Interviewer: The target is a eukaryotic dynein light chain: MSQSSGNPVLKASDISDDMKEDVFAISLDAIEKCQLERDIAASIKKHLDVKYGKTWHVIVGKNFGSYVTHEKGHFMYFYVGPLAFLVFKTA

The starting design is an 85-residue minibinder: MKELKRFKTLKEALKRFNELIEEYEDKAVSIFIGKDKNGEFVVILMEVEDENASKVLVHANPEDFDSGFEQEAAESALDIYENLQ

A model of the two together, with the target as the first chain:
């Protein structure tokens, strides 16, 4: 039996409240089901693409830098434990 | 347009990353920096087509920047690079 390790900590966002909670839930589910960060990222992207339309991009990791362009209203940056999640959409 | 370059040191990679941020400040781009599975630092630039877009600078665990970047984060960024073609 696996459990979520912690509550997400939001660091930055440009997203509706409803979509934000959905991204959190999708991400926690992905963490539970996947062992590799690359697989976690892919799972989140695929789920969001299906539900909200393409094209979503997801980076999951402990150390990275990014300067991204995102569609307005479609950006989240948050932590779950030691993992940082960068989730955003482009046209 | 897209660009991928690899560097042996974090210092070189950060120099390129910051150069790209300055060079493309007026353009819709996504720029990533991370460490690949071979221990090399990758810097990725992708132009995006989005007239109604915002840009944001994000650093994961900035206190650890001098120690290097995690392999898995760079692999996720490489997947984005390959899939945005």
């Amino acid at each position: 039996m696996s459990q979520s390790s912690g509550n997400p900590v939001l660091k930055a966002s440009d997203i509706s409240d409803d979509m934000k909670e959905d991204v959190f839930a999708i991400s926690l589910d992905a963490i539970e089901k996947c062992q590799l960060e690359r697989d976690i990222a892919a799972s989140i992207k695929k789920h969001l693409d299906v539900k909200y339309g393409k094209t979503w991009h997801v980076i999951v990791g402990k150390n990275f830098g990014s300067y991204v362009t995102h569609e307005k209203g479609h950006f989240m940056y948050f932590y779950v434990g030691p993992l940082a999640f960068l989730v955003f959409k482009t046209a | 347009m897209k660009e991928l370059k690899r560097f042996k040191t974090l210092k070189e990679a950060l120099k390129r990353f910051n150069e790209l941020i300055e060079e493309y400040e007026d353009k819709a781009v996504s720029i990533f920096i991370g460490k690949d599975k071979n221990g090399e630092f990758v810097v990725i630039l992708m132009e995006v087509e989005d007239e109604n877009a915002s840009k944001v600078l994000v650093h994961a665990n900035p206190e650890d920047f001098d120690s290097g970047f995690e392999q898995e984060a760079a692999e996720s960024a490489l997947d984005i690079y390959e899939n945005l073609q």

How does it sit?

Designer: All the structures and outcomes here are computed, not measured, and real binding may differ. Binder strands 2 and 4 form backbone hydrogen bonds along the target's stretch from Phe64 to His70. Helix 1 rests against that same stretch, while helix 2 lies over the target's His57, Ile59 and Phe64 and makes a salt bridge to its Arg38.

Interviewer: Take Glu25 to Lys, in a binder loop that only grazes the target's Tyr67. Better, worse or a tie?

Designer: A predicted tie. Lysine grazes Tyr67 too, probably too peripherally for the charge reversal to matter. The start remains our working design, the one each variant is built on and compared with.

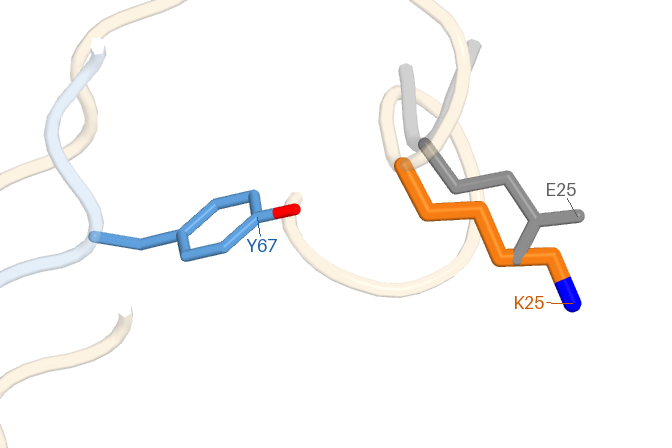
Glu25 to Lys beside target Tyr67, with the old side chain gray, the new one orange and the target's residues blue. These views use one predicted model apiece and draw its polar contacts as dashes; only those that persist from model to model count as bonds in the text.

Interviewer: Binder loop residue Glu70 lies against the target's Lys62 and Asn63. Does Glu70 to Phe bind more tightly?

Designer: No, predicted binding is weaker, and the variant has no reliable placement. An acidic side chain may suit those polar neighbours better than an oily ring.

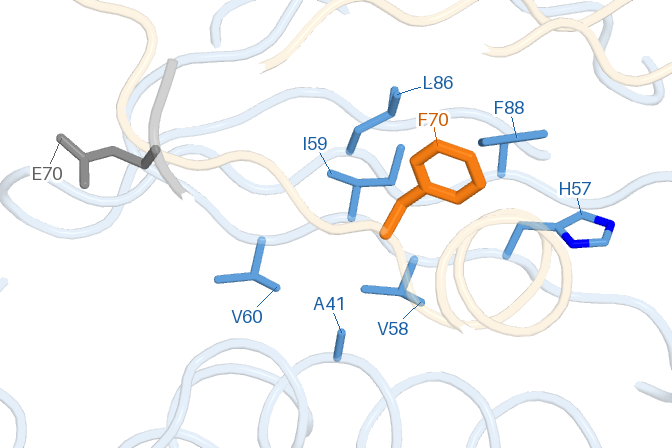
Glu70 to Phe, overlaid on the earlier pose, with target residues including His57, Ile59 and Phe88.

Interviewer: I need something at least as good as the working design. Does Leu84 to Met, where the binder's tail brushes target His57, clear that bar?

Designer: Yes, it is predicted to match it. Methionine finds no lasting contact, suggesting that this position contributes little. Leucine stays.

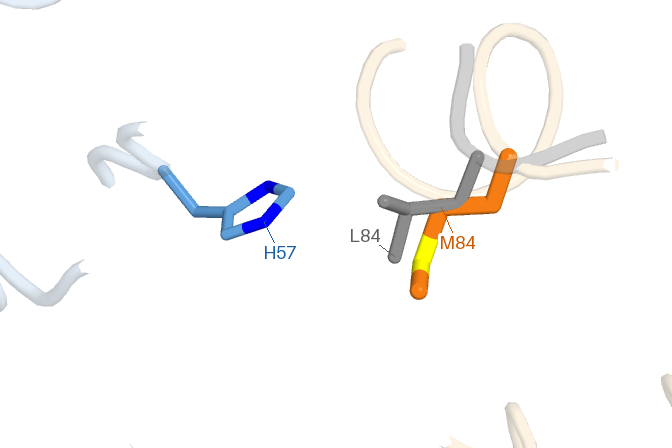
Leu84 to Met near target His57.

Interviewer: Phe32, on binder strand 2, rests on target Ile59. How would you label Phe32 to Asp?

Designer: Worse, by prediction. The pose becomes uncertain, but a likely cause is the loss of a hydrophobic contact, together with the cost of putting a charge beside Ile59.

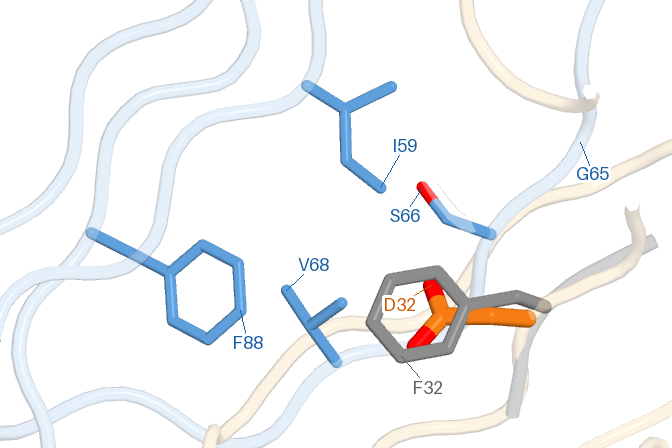
Phe32 to Asp, overlaid on the earlier pose, with target residues including Ile59, Ser66 and Phe88.

Interviewer: Ala60, on binder strand 4, touches the target's Asn63 and Phe64, and its backbone bonds to Phe64 and Tyr77. Does Ala60 to Tyr tighten binding?

Designer: No, binding is expected to weaken. No dependable pose emerges. With the backbones paired so closely, there may be no room for a large ring.

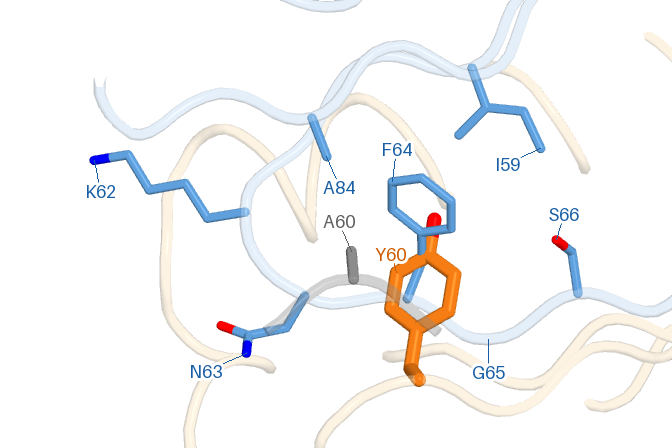
Ala60 to Tyr, overlaid on the earlier pose, with target residues including Asn63, Phe64 and Gly65.

Interviewer: Phe17, in binder helix 1, covers the target's Gly65 and Ser66. Is Phe17 to Thr at least as good as the working design?

Designer: No, it falls short in the prediction, and its placement is unclear. Glycine leaves a flat patch of backbone that a ring can cover, and threonine is probably too short to do so.

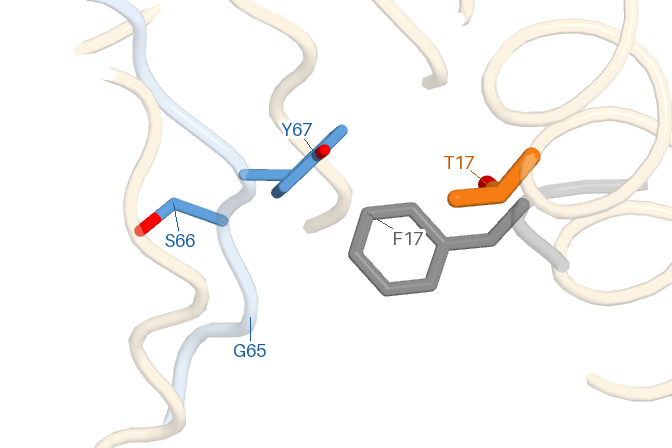
Phe17 to Thr with target Gly65, Ser66 and Tyr67.

Interviewer: Ser76, in binder helix 2, sits against target Ile59. Is Ser76 to Ile better, worse or level?

Designer: Computed to be worse, with no trustworthy pose. A bulkier, branched side chain may keep the helix from settling on the target.

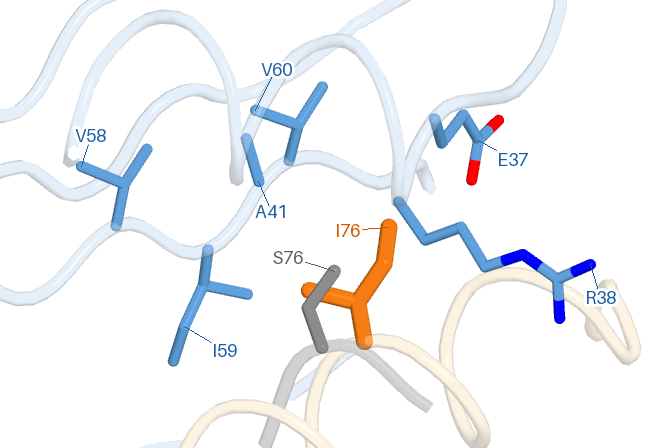
Ser76 to Ile with target residues including Arg38, Ala41 and Ile59.

Interviewer: Ser30, on binder strand 2, touches target Val68 and hydrogen-bonds to the backbone of target Thr69. Does Ser30 to Ile bind more tightly?

Designer: Yes, it is predicted to bind far more tightly, and it becomes the working design. Isoleucine reaches the target's His57 and Phe88, and nonpolar packing on those rings seems to outweigh the lost hydrogen bond. Nearby, binder Ala28, Val29 and Ile31 gain contacts with target Thr69, Tyr67 and Ser66, respectively. Binder Asp50 also no longer sits close to the like-charged target Glu71.

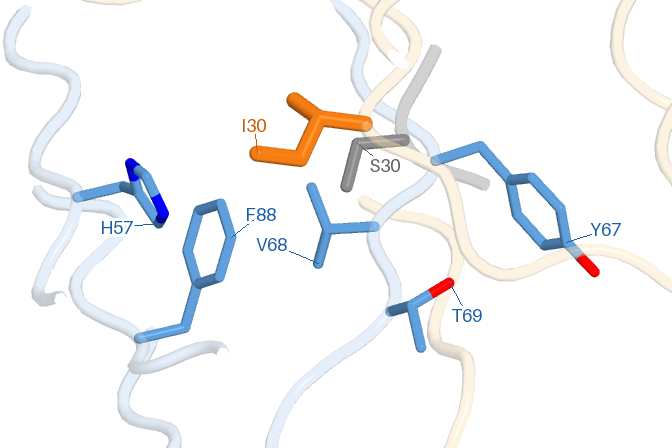
Ser30 to Ile with target residues including His57, Val68, Thr69 and Phe88.

Interviewer: Binder Phe17 still covers target Gly65 and Ser66. Does Phe17 to Arg meet the new standard?

Designer: No, it is predicted to fall short. Arginine makes no stable contact, and binder Asn52 loses its packing against target Lys72. Neither threonine nor arginine substitutes well, which suggests that this patch prefers a flat, nonpolar face.

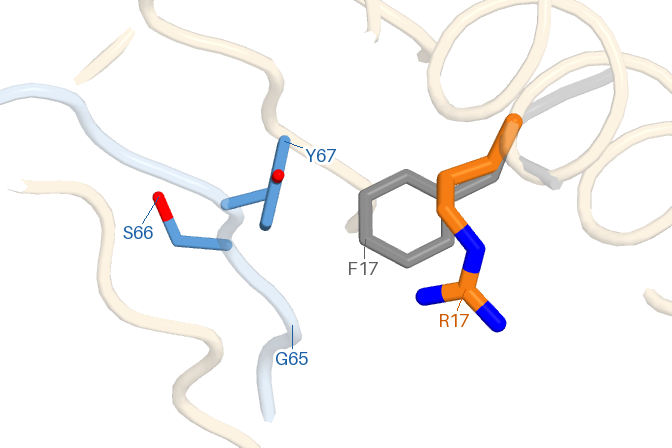
Phe17 to Arg with target Gly65, Ser66 and Tyr67.

Interviewer: Consider His59 to Met together with Phe65 to Leu. On binder strand 4, His59 bonds through its backbone to target Tyr77, while loop residue Phe65 leans on target Asn63 and Phe64. Better, worse or a tie?

Designer: Better in the prediction, so both replacements carry forward. Met59 lies against target Gly65 without the Tyr77 bond, and Leu65 keeps the Asn63 contact. Flexible methionine may fit well over the glycine, but neither replacement can be credited alone.

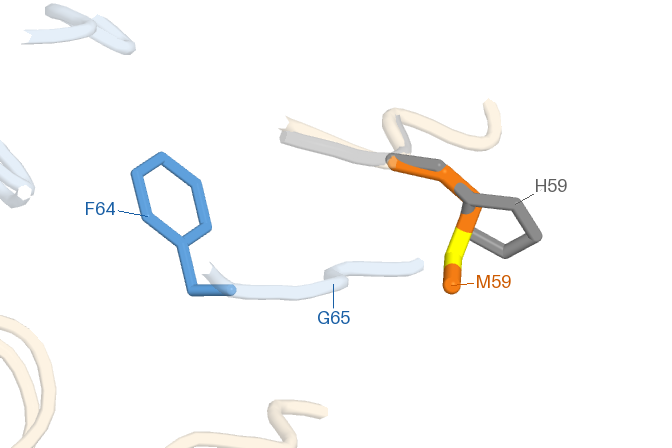
His59 to Met with target Phe64 and Gly65.

Interviewer: Binder loop residue Gln71 touches target Asn63. Does Gln71 to Ser strengthen binding?

Designer: Yes, modelled binding is tighter, and serine joins the working design. It hydrogen-bonds to the backbone of target Lys62. A short polar side chain plausibly anchors the loop while giving up little freedom of movement.

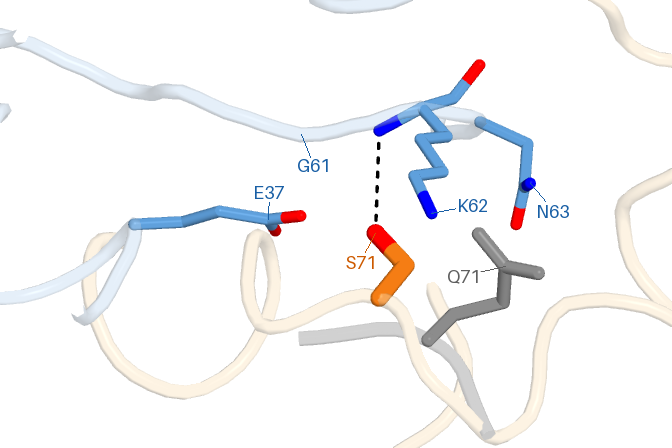
Gln71 to Ser with target Glu37, Gly61, Lys62 and Asn63.

Interviewer: Binder Ser76 still rests on target Ile59. Does Ser76 to Met at least equal the working design?

Designer: No, it is computed to fall below it. Methionine touches the target's Glu37, Arg38, Ala41, Ile59 and Val60, but binder Ala73 loses its backbone bond to Val60, and binder Glu75 its packing against Arg38. As with isoleucine, bulk here probably displaces the helix, despite the added contacts.

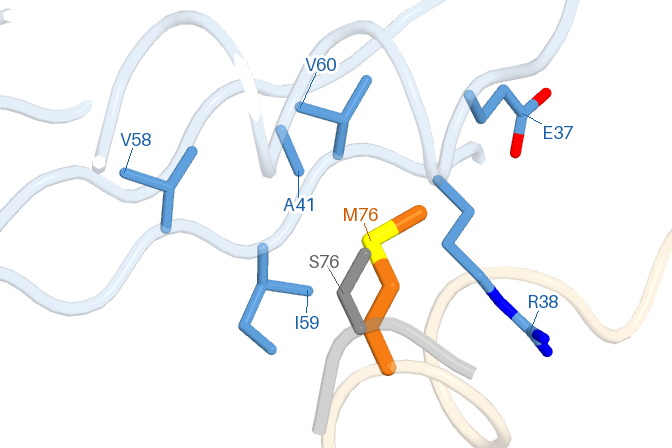
Ser76 to Met with target residues including Glu37, Arg38, Ile59 and Val60.

Interviewer: What label goes on Asp50 to Ala with Ser54 to Ile? Binder loop residue Asp50 has no consistent contact. Ser54, on strand 4, lies against target His70 and pairs with its backbone.

Designer: Predicted better, and both are kept. Ile54 retains the His70 contacts and adds target Lys72, while Ala50 skims the target around Glu71. Binder Glu49 and Glu51 gain hydrogen bonds from their backbones to target Ala91 and Glu71, though binder Asn52 stops packing against Lys72. Removing an acid may let the loop approach Glu71, and isoleucine generally suits strands, but the two effects cannot be separated.

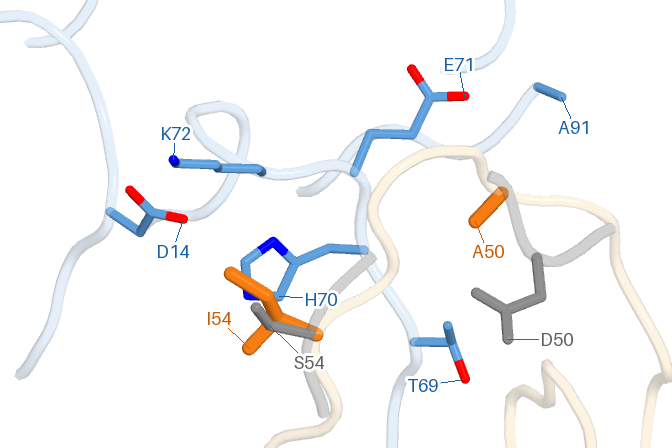
Ser54 to Ile and Asp50 to Ala with target residues including His70, Glu71, Lys72 and Ala91.

Interviewer: Binder Phe32 now contacts both Ile59 and Phe64 of the target. Does Phe32 to Leu hold more tightly?

Designer: No, the expected binding is weaker. Leucine keeps Ile59 but exchanges Phe64 for target Ser66. Binder Ala73 loses its backbone bond to target Val60, and at target Arg38, binder Asp79 loses packing while Glu75 gains a salt bridge. Taken with the aspartate variant, this suggests that the ring's size and shape matter as well as its hydrophobicity.

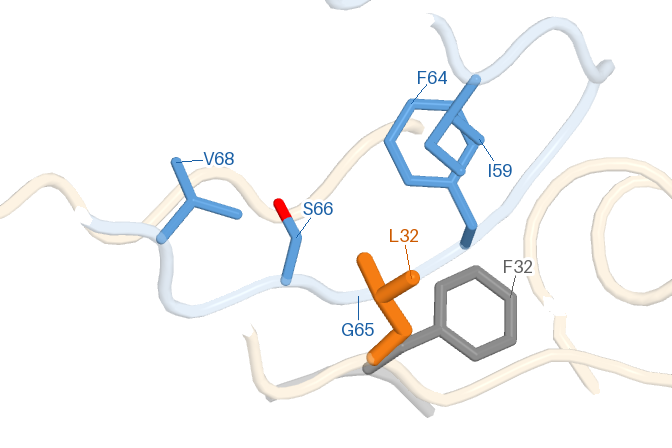
Phe32 to Leu with target residues including Ile59, Phe64 and Ser66.

Interviewer: In the working design, loop residue Leu65 touches target Asn63 and Phe64. Does Leu65 to Ile clear the bar of being no worse?

Designer: Yes, a predicted match. Isoleucine touches the same residues, so the position of the branch appears unimportant. Leucine stays.

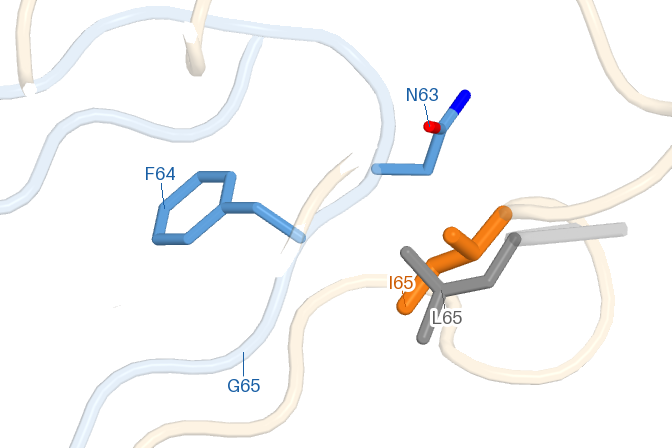
Leu65 to Ile with target Asn63, Phe64 and Gly65.

Interviewer: Ile21, in binder helix 1, leans on target Tyr67. Is Ile21 to Pro better, worse or tied?

Designer: Tied, as computed, so isoleucine remains. Proline still meets Tyr67. It usually disrupts helices, and the contacts do not explain why it is tolerated here.

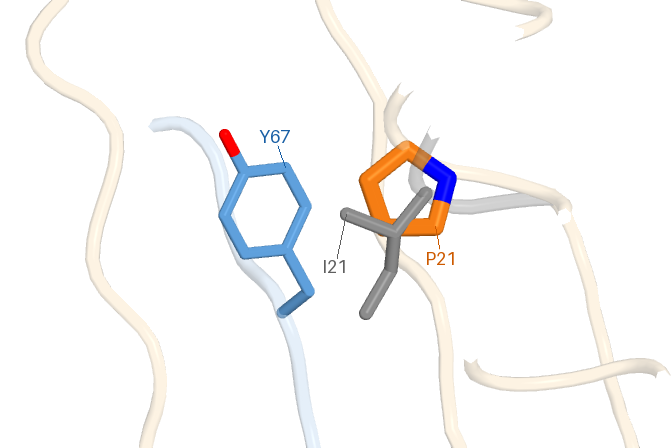
Ile21 to Pro beside target Tyr67.

Interviewer: On binder strand 2, Ile31 lies against target Tyr67 and bonds through its backbone to Ser66 and Tyr67, while Phe32 meets target Ile59 and Phe64. Does Ile31 to Gln with Phe32 to Met bind more tightly?

Designer: No, predicted binding is weaker. Gln31 keeps the Tyr67 contacts but loses the Ser66 bond, and Met32 touches only Ile59. Losing the ring fits the other results at position 32, although glutamine may share the blame.

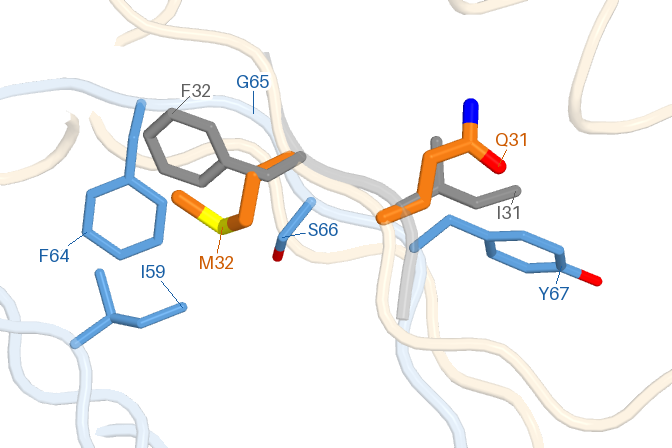
Ile31 to Gln and Phe32 to Met with target residues including Ile59, Phe64, Ser66 and Tyr67.

Interviewer: Which design ranks highest overall?

Designer: The one carrying Ser30 to Ile, Asp50 to Ala, Ser54 to Ile, His59 to Met, Phe65 to Leu and Gln71 to Ser. It is predicted to be far better than the start, and its interface is modelled with confidence.

Its sequence is: MKELKRFKTLKEALKRFNELIEEYEDKAVIIFIGKDKNGEFVVILMEVEAENAIKVLVMANPEDLDSGFESEAAESALDIYENLQ

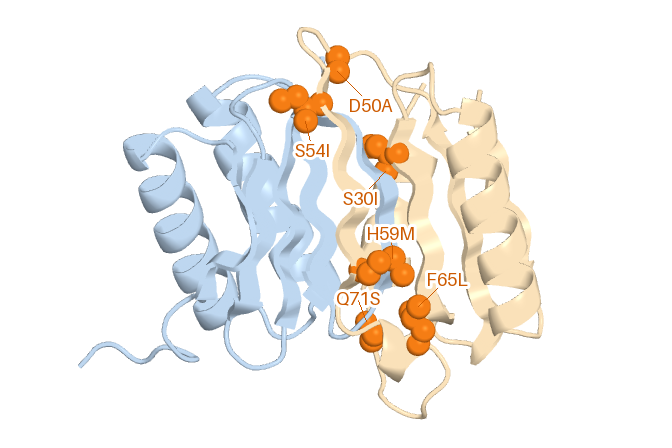
The whole final complex, with the target pale blue, the binder pale orange and side chains that differ from the start as orange spheres.

Interviewer: What does this target want from a binder?

Designer: The predictions favor two strands hydrogen-bonded along the target's Phe64 to His70, supported by well-fitted nonpolar side chains. The clearest preferences are isoleucine at binder position 30, against target His57 and Phe88, phenylalanine at 32, against target Ile59 and Phe64, and phenylalanine at 17, over target Gly65 and Ser66.

In the binder loop beside target Lys62, they favor polar residues, Glu70 and Ser71. Binder Met59 with Leu65, and Ala50 with Ile54, are supported only as pairs, while the replacements at 21, 25 and 84 make little difference.

They also favor keeping binder Ala60 and Ser76 small. Avoid bulk at those positions, a charge or a smaller side chain in place of the rings at 17 and 32, and added contacts that come at the expense of backbone hydrogen bonds between helix 2 and the target.